# Design review: a minibinder against a Roadblock/LAMTOR2 domain

An exposed leucine, flanked by glycines and arginines along a helix, marks the binding site on this Roadblock/LAMTOR2 domain-containing protein from Nitrososphaerota. The starting design, an 85-residue minibinder, lays a beta sheet across that helix.

Target sequence: MIMDYDQICKNVLGIDPKVRFAGICDETGETKYGGMREGLTSLLSPQESQKSNLQAVGRWGLRKSLTSKTGRGIYAMTQYEKLTRITIPLDDDHLLVVTTEVDADHRNIINNTLKLIQQ

Starting binder sequence: MKKKSKNVKIEKYTVEFEGKPIAEVIIIHNKDEDYYPLFVMNPDTGEEYMVELDEKTLELILNLDVSNLSEEEKALLEHIRKALQ

In silico complex, binder last:
């Protein structure tokens, strides 16, 4: 099945106005699809963003070793003082990265994002 | 312009001591940014650790004095040293 990653990113931004960023990176940590909502300034430089993505790639790589015990990982969420970061594995080579305002309805955003990925 | 991230490599290892897996290790090599994050997980507990390294710090790790480490810690470090070469 071929997923339209650009469309996924656009649809995720559309879930809630408090979604700041919806992008998909590969194992290099570079965002290949999607990105920041128009009109917003990123808190991270491109190099800082790549480092953050590589940290997520590495941690998701470790979690694969637990699949026989816990099942496959579905999402991870990190709450910072200035934003929330959510990562969702799409396939072996891609992560969906979503950032939101700290007071966003994270449960709703995550649930609707997971529904979009399954379409 | 040289914008391709072809210099990003990911290596994954299961480290064993006396036939038992004691760590899952991932090393990411981002040479262009001199950025080498090392991830270690205890497979029994799922506890994860990350250390952000650069090339200079990697060289220091290769030459660490291991005299105060447990046998399991020595095995982990030796495996990481081999993977870094």
């Amino acid at each position: 099945m071929i997923m339209d990653y650009d469309q996924i990113c656009k649809n995720v931004l559309g879930i809630d106005p408090k979604v700041r960023f919806a992008g998909i990176c590969d194992e290099t940590g570079e965002t290949k699809y999607g990105g920041m909502r128009e009109g917003l300034t990123s808190l991270l430089s491109p190099q800082e963003s790549q480092k953050s993505n590589l940290q997520a790639v590495g941690r998701w790589g470790l979690r694969k070793s637990l699949t026989s015990k816990t099942g496959r990982g579905i999402y991870a969420m990190t709450q910072y003082e200035k934003l929330t970061r959510i990562t969702i594995p799409l396939d072996d080579d891609h992560l969906l990265v979503v950032t939101t305002e700290v007071d966003a309805d994270h449960r709703n955003i995550i649930n609707n994002t997971l529904k979009l990925i399954q379409q | 312009m040289k914008k391709k991230s072809k210099n990003v490599k990911i290596e994954k290892y299961t480290v064993e001591f006396e036939g038992k897996p004691i760590a899952e290790v991932i090393i990411i090599h981002n040479k262009d940014e001199d950025y080498y994050p090392l991830f270690v997980m205890n497979p029994d507990t799922g506890e994860e650790y990350m250390v952000e390294l650069d090339e200079k710090t990697l060289e220091l790790i290769l030459n660490l004095d291991v005299s105060n480490l447990s046998e399991e810690e020595k095995a982990l470090l030796e495996h990481i040293r081999k993977a870094l070469q």

All structures, and the effect of every edit, are inferred by computation rather than measured. Each variant is built on and compared with the current lead, the best design so far.

## The helix face and its neighbouring loop

The first variant changes binder Asn30 to His, Glu33 to Met and Pro37 to Arg. Asn30 rests on target Leu54, Glu33 grazes target Gln47 and Gln50, and Pro37 has no consistent partner. Predicted recognition of the target is far poorer than in the starting design. No reliable binding pose emerges, so contacts cannot explain the loss.

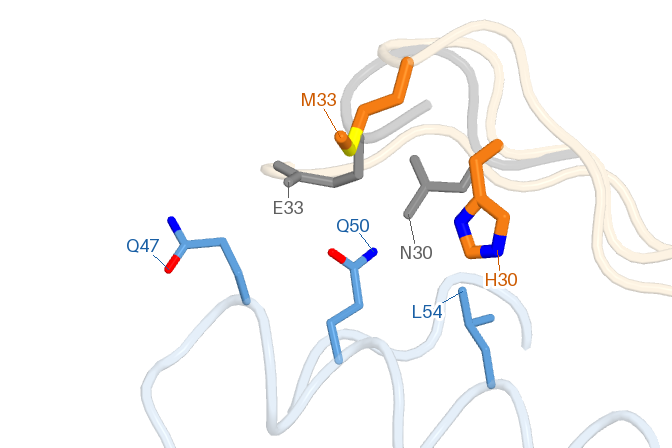
Asn30 to His and Glu33 to Met, overlaid on the starting pose near target Gln47, Gln50 and Leu54, with old side chains gray, new ones orange and target residues blue. In every panel, a dashed line is a polar contact in that particular model; some don't hold up in repeat predictions, and the text doesn't count them.

Ser5 to Glu and Ile26 to Phe alter a loop contact with target Thr28 and a strand contact with target Gly58, Gly61 and Leu62. The pair probably impairs binding severely. The complex cannot be placed with confidence. Glycines let a sheet approach a helix closely, so a phenyl ring may be too bulky here, though Glu5 could also contribute.

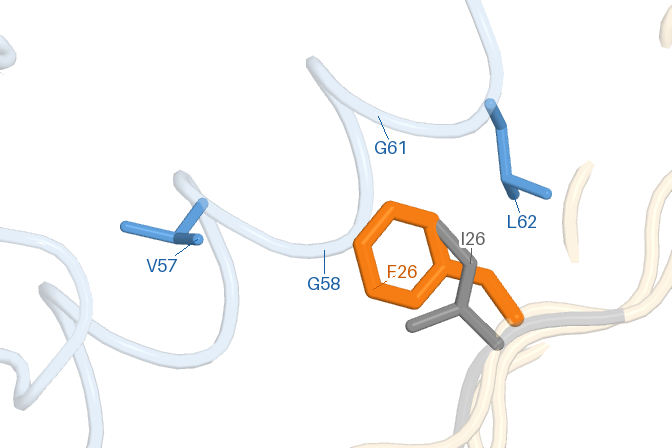
Ile26 to Phe beside target Val57, Gly58, Gly61 and Leu62.

Glu33 to Met and Pro37 to Arg return, now with Met50 to Glu, which replaces a side chain lying against target Gln55. The combination boosts predicted affinity and becomes the current lead. Met33 sits against target Gln47 and Gln50 and hydrogen-bonds through its backbone to Lys51, while Arg37 finds no lasting partner. Glu50 hydrogen-bonds to target Gln55 and forms a salt bridge with Arg59. That charge pairing plausibly helps, but this variant also differs from the first in keeping Asn30.

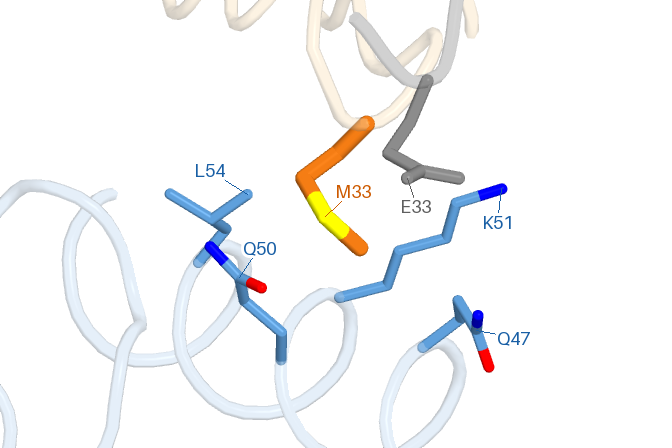
Glu33 to Met beside target Gln47, Gln50, Lys51 and Leu54.

## The arginine pair and the glutamine end of the helix

Glu24 to Thr, Val40 to Met and Glu48 to Arg come next. Glu24 hydrogen-bonds to target Ser65, Val40 brushes target Leu62, and Glu48 bridges to target Arg59 and Arg63. Checked in silico, this looks like a major downgrade. No dependable pose remains, perhaps because an arginine now faces two others.

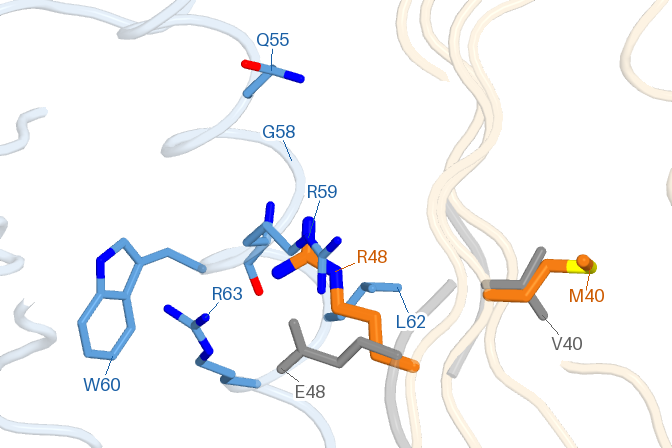
Glu48 to Arg and Val40 to Met, overlaid on the lead's pose near target Arg59, Leu62 and Arg63.

Lys2 to Tyr alters a position with no regular contact, while Met33 to Asp and Glu50 to Tyr replace the new partners of target Gln47, Gln50 and Arg59. Swapping these in is expected to leave a much weaker binder. Its placement is uncertain; losing both the methionine's packing and a salt bridge is a reasonable explanation.

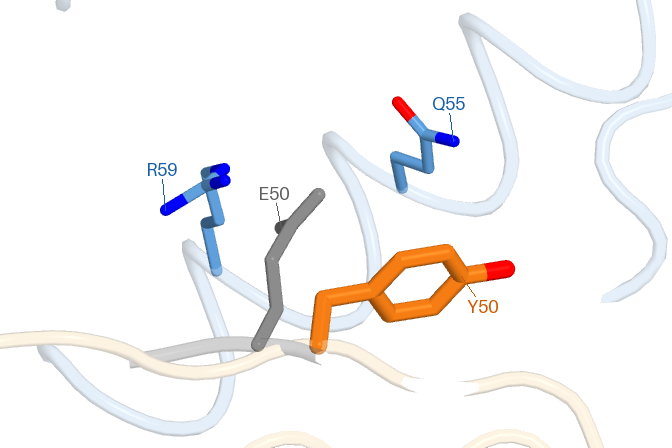
Glu50 to Tyr beside target Gln55 and Arg59.

Lys2 to Met accompanies Glu48 to Asp and Glu50 to Arg, which edit both acids facing the target's arginines. Modelled recognition is far poorer than in the current lead, with no convincing pose. Arg50 may repel target Arg59, and the shorter Asp48 may not reach its partners.

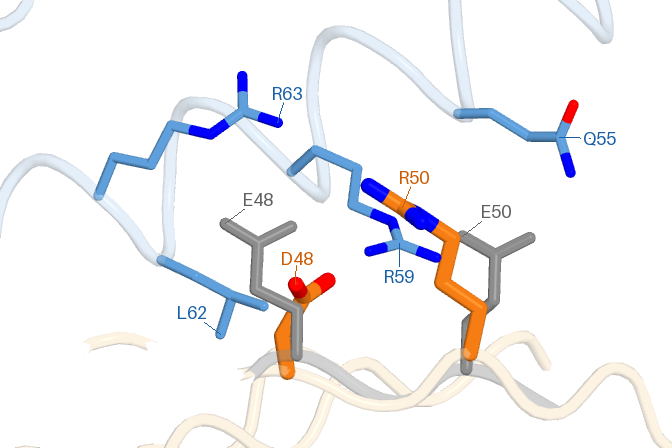
Glu48 to Asp and Glu50 to Arg, overlaid on the lead's pose near target Gln55, Arg59, Leu62 and Arg63.

Met33 to Ile changes the residue against target Gln47 and Gln50, while Asp34 to Phe and Val40 to Asn change residues that only skim target Lys51 and Leu62, respectively. Together they probably impair binding greatly. The prediction settles on no pose and the cause is unclear, although branched or bulky side chains might distort the binder's loop.

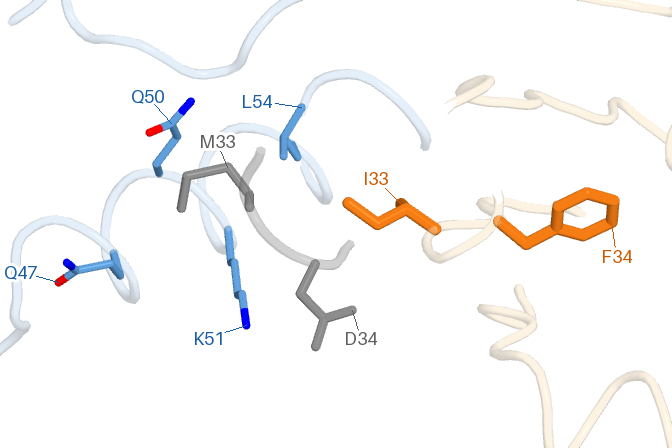
Met33 to Ile and Asp34 to Phe, overlaid on the lead's pose near target Gln47, Gln50, Lys51 and Leu54.

Lys3 to Leu, outside the interface, joins Tyr35 to Asn and Glu48 to Gln. Tyr35 lies on target Lys51 and Leu54 and hydrogen-bonds to the Gln55 backbone; Glu48 pairs with both arginines. These edits sharply compromise predicted affinity. No trustworthy complex results, plausibly because the amides replace neither the ring's surface nor the acid's charge.

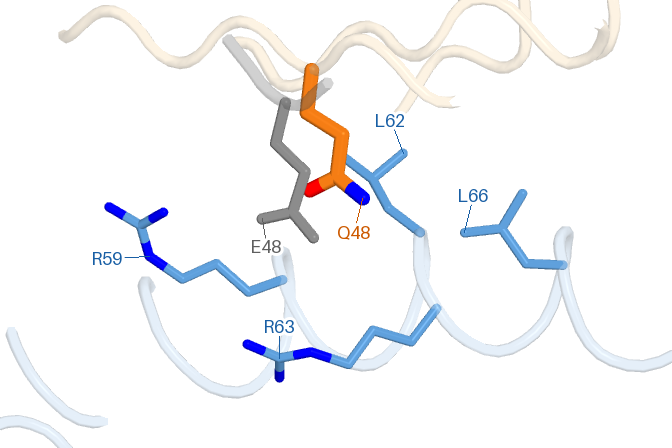
Glu48 to Gln beside target Arg59, Leu62, Arg63 and Leu66.

## The edges of the site and the central leucine

Ser5 to Thr is paired with Asn30 to His. In the current lead Ser5 has no regular partner, while Asn30 touches target Leu54 and hydrogen-bonds to the Thr28 backbone. In silico this looks like an upgrade, and both edits carry forward. His30 keeps the Leu54 contact but loses the hydrogen bond, and Thr5 adds no contact, so the gain has no evident structural cause. His30 also appears in the first variant, which suggests that its effect depends on the accompanying edits.

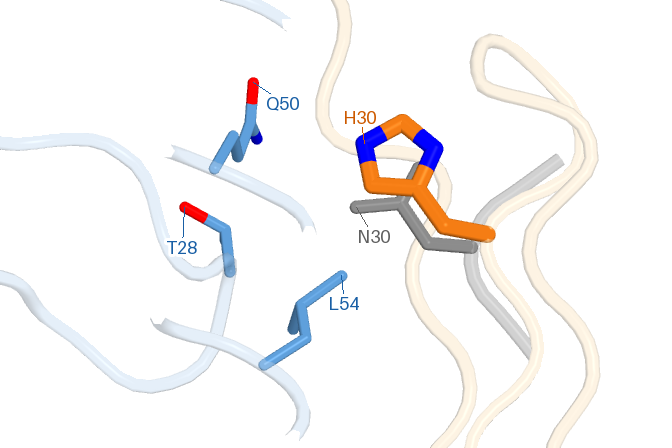
Asn30 to His beside target Thr28, Gln50 and Leu54.

Glu24 to Lys replaces the hydrogen-bond partner of target Ser65, alongside Glu52 to Asp and Asn68 to Gly at positions now without stable contacts. The result is predicted to be a much weaker binder. Lys24 lies against target Leu62 and Ser65. Elsewhere, target Arg59 loses its salt bridge to binder Glu48 and has binder Arg37 close by, a less favorable charge arrangement that may explain the drop.

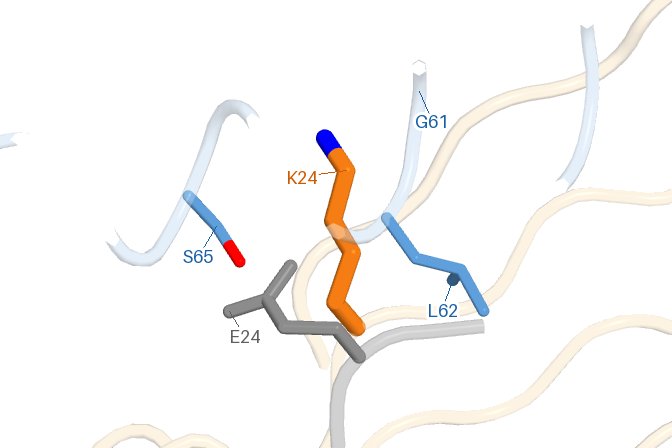
Glu24 to Lys beside target Gly61, Leu62 and Ser65.

Another variant combines Asp34 to Asn, Met41 to Lys and Leu60 to Lys. Of these binder residues only Met41 makes substantial contact, covering target Leu62 and Leu66. Computed recognition is far poorer than in the current lead, and the pose is unresolved. A charge probably suits that leucine patch badly, though Lys60 might also unsettle the binder's own helix.

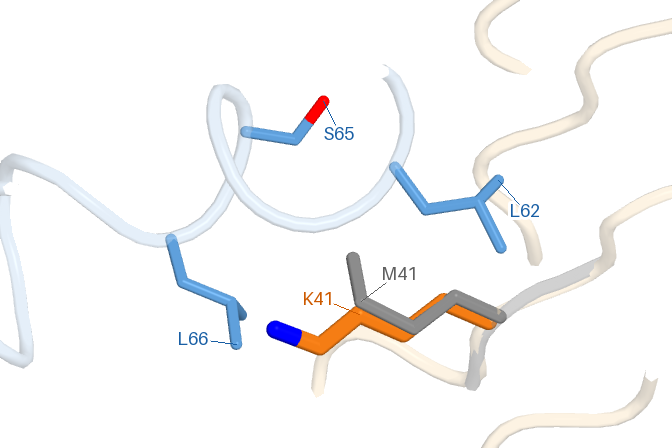
Met41 to Lys, overlaid on the lead's pose near target Leu62, Ser65 and Leu66.

Lys6 to Phe, Phe39 to Tyr and Tyr49 to Arg follow. Phe39 spans target Gln55, Gly58, Arg59 and Leu62, Tyr49 grazes Arg59, and Lys6 has no consistent contact. The set probably impairs binding heavily. No credible pose is found; the added hydroxyl may be hard to bury, or Arg49 may repel target Arg59.

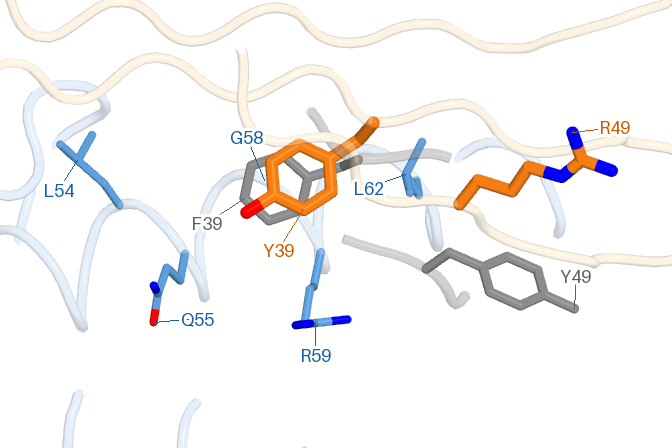
Phe39 to Tyr and Tyr49 to Arg beside target Gln55, Gly58, Arg59 and Leu62.

Glu24 to Lys is tried again, with Tyr36 to Arg and Pro43 to Leu. Glu24 bonds to target Ser65, the Pro43 backbone bonds to target Lys69, and Tyr36 has no regular partner. These edits boost predicted affinity, and the variant becomes the current lead. Lys24 rests on target Leu62, Leu43 only brushes Ser65 and Lys69, and Arg36 stays unengaged. Farther away, binder Ile28 gains contact with target Leu54, and His30 and Tyr35 hydrogen-bond to target Gln50 and Gln55, respectively. The benefit may come from a subtle reseating of the sheet, but no single edit can be credited.

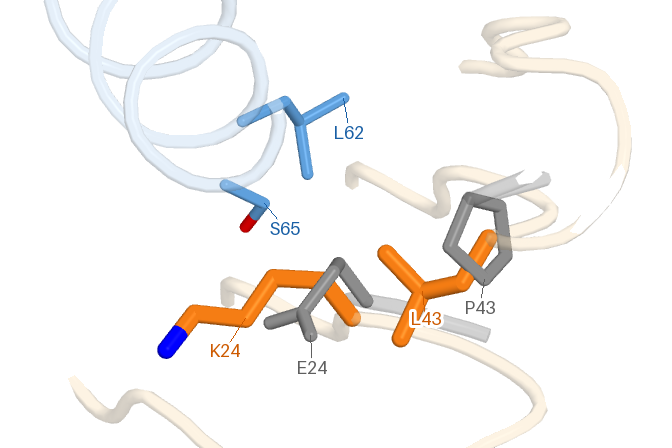
Glu24 to Lys and Pro43 to Leu beside target Leu62 and Ser65.

## The first strand and both ends of the helix

Val8 to His, Met41 to Gln and Glu48 to Tyr are made together. Val8 touches target Thr28, Met41 covers target Leu62, Arg63 and Leu66, and Glu48 bridges to Arg63. Computationally, this looks like a large downgrade. His8 hydrogen-bonds to the target's Glu27 backbone and Gln41 to Ser65, but Gln41 no longer reaches Leu66 and Tyr48 touches only Leu62. The new hydrogen bonds apparently cannot repay the lost packing and salt bridge.

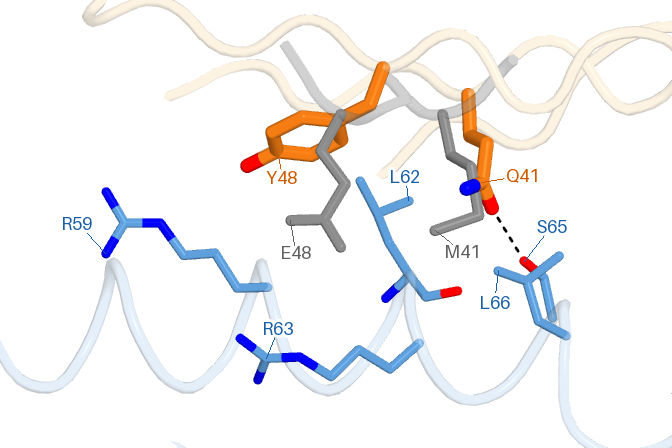
Met41 to Gln and Glu48 to Tyr beside target Leu62, Arg63, Ser65 and Leu66.

Ile10 to His changes a contact with target Glu27, while Met33 to Asp and Tyr35 to Thr replace residues covering the target helix from Gln47 to Gln55. Swapping these in is expected to weaken binding greatly. His10 hydrogen-bonds to the Glu27 backbone and Asp33 forms a salt bridge with target Lys51, but Thr35 hardly reaches the target. Again, polar contacts seem a poor substitute for broad packing.

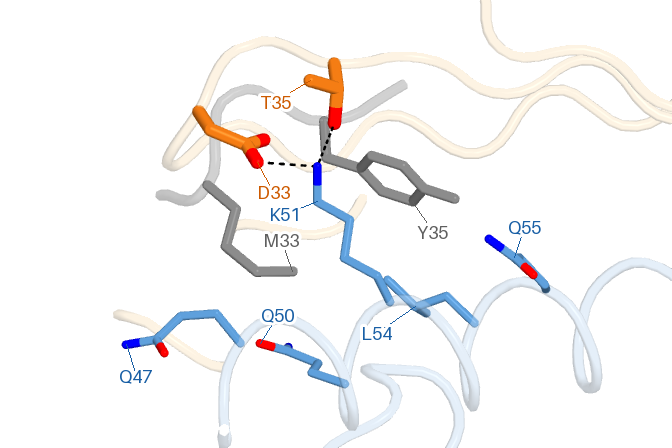
Met33 to Asp and Tyr35 to Thr beside target Gln47, Gln50, Lys51, Leu54 and Gln55.

Lys9 to Tyr, off the interface, comes with Met33 to Trp and Glu50 to Asp. Met33 lies on target Gln47, Gln50 and Lys51, and Glu50 pairs with target Arg59. Predicted recognition is about equal to that of the current lead, which is retained. Trp33 covers the same residues and Asp50 keeps the salt bridge, so both probably fill their predecessors' roles.

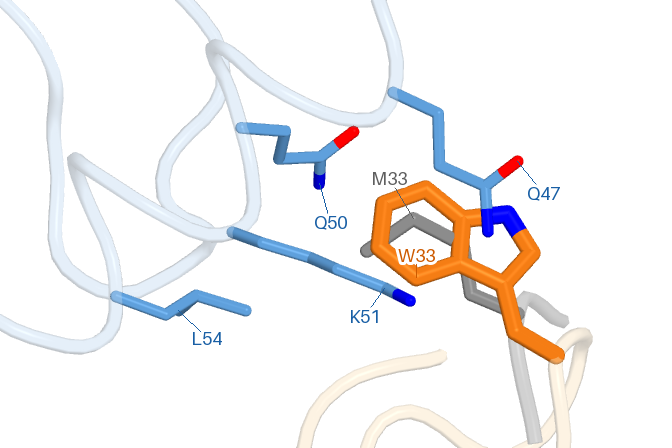
Met33 to Trp beside target Gln47, Gln50, Lys51 and Leu54.

## The whole interface

The best design carries Ser5 to Thr, Glu24 to Lys, Asn30 to His, Glu33 to Met, Tyr36 to Arg, Pro37 to Arg, Pro43 to Leu and Met50 to Glu. It is predicted to bind far better than the starting design, with a confidently modelled interface.

Final binder sequence: MKKKTKNVKIEKYTVEFEGKPIAKVIIIHHKDMDYRRLFVMNLDTGEEYEVELDEKTLELILNLDVSNLSEEEKALLEHIRKALQ

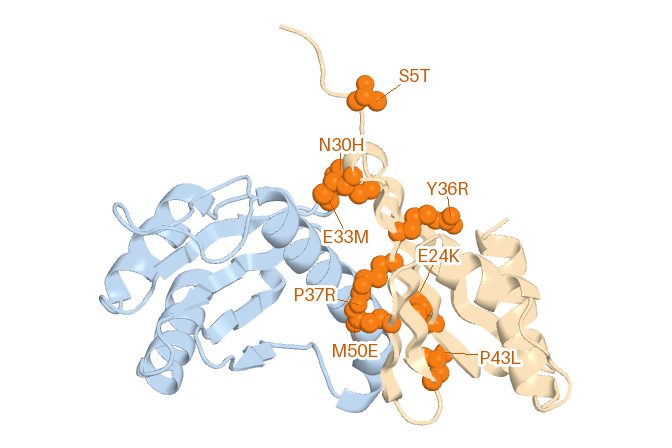
The final complex, with the target pale blue, the binder pale orange and side chains that differ from the start as orange spheres.

The predictions favor a close-fitting hydrophobic strip along the target helix. Binder Ile26 and Phe39 cover target Gly58, Gly61 and Leu62, Met41 extends the cover to Leu66, and Ile28, His30 and Tyr35 gather around target Leu54. Binder position 33 accommodates a large, mostly nonpolar side chain, Met or Trp, against the glutamine end. Beside this strip, the predictions favor acids facing target Arg59 and Arg63: Glu at binder position 48, and Glu or Asp at 50.

They disfavor larger side chains at binder positions 26 and 39, polar ones at 41, small ones at 35, Asp at 33, any tested replacement of Glu48, and loss of the acid at 50. Because every variant combines edits, each of these preferences remains an inference.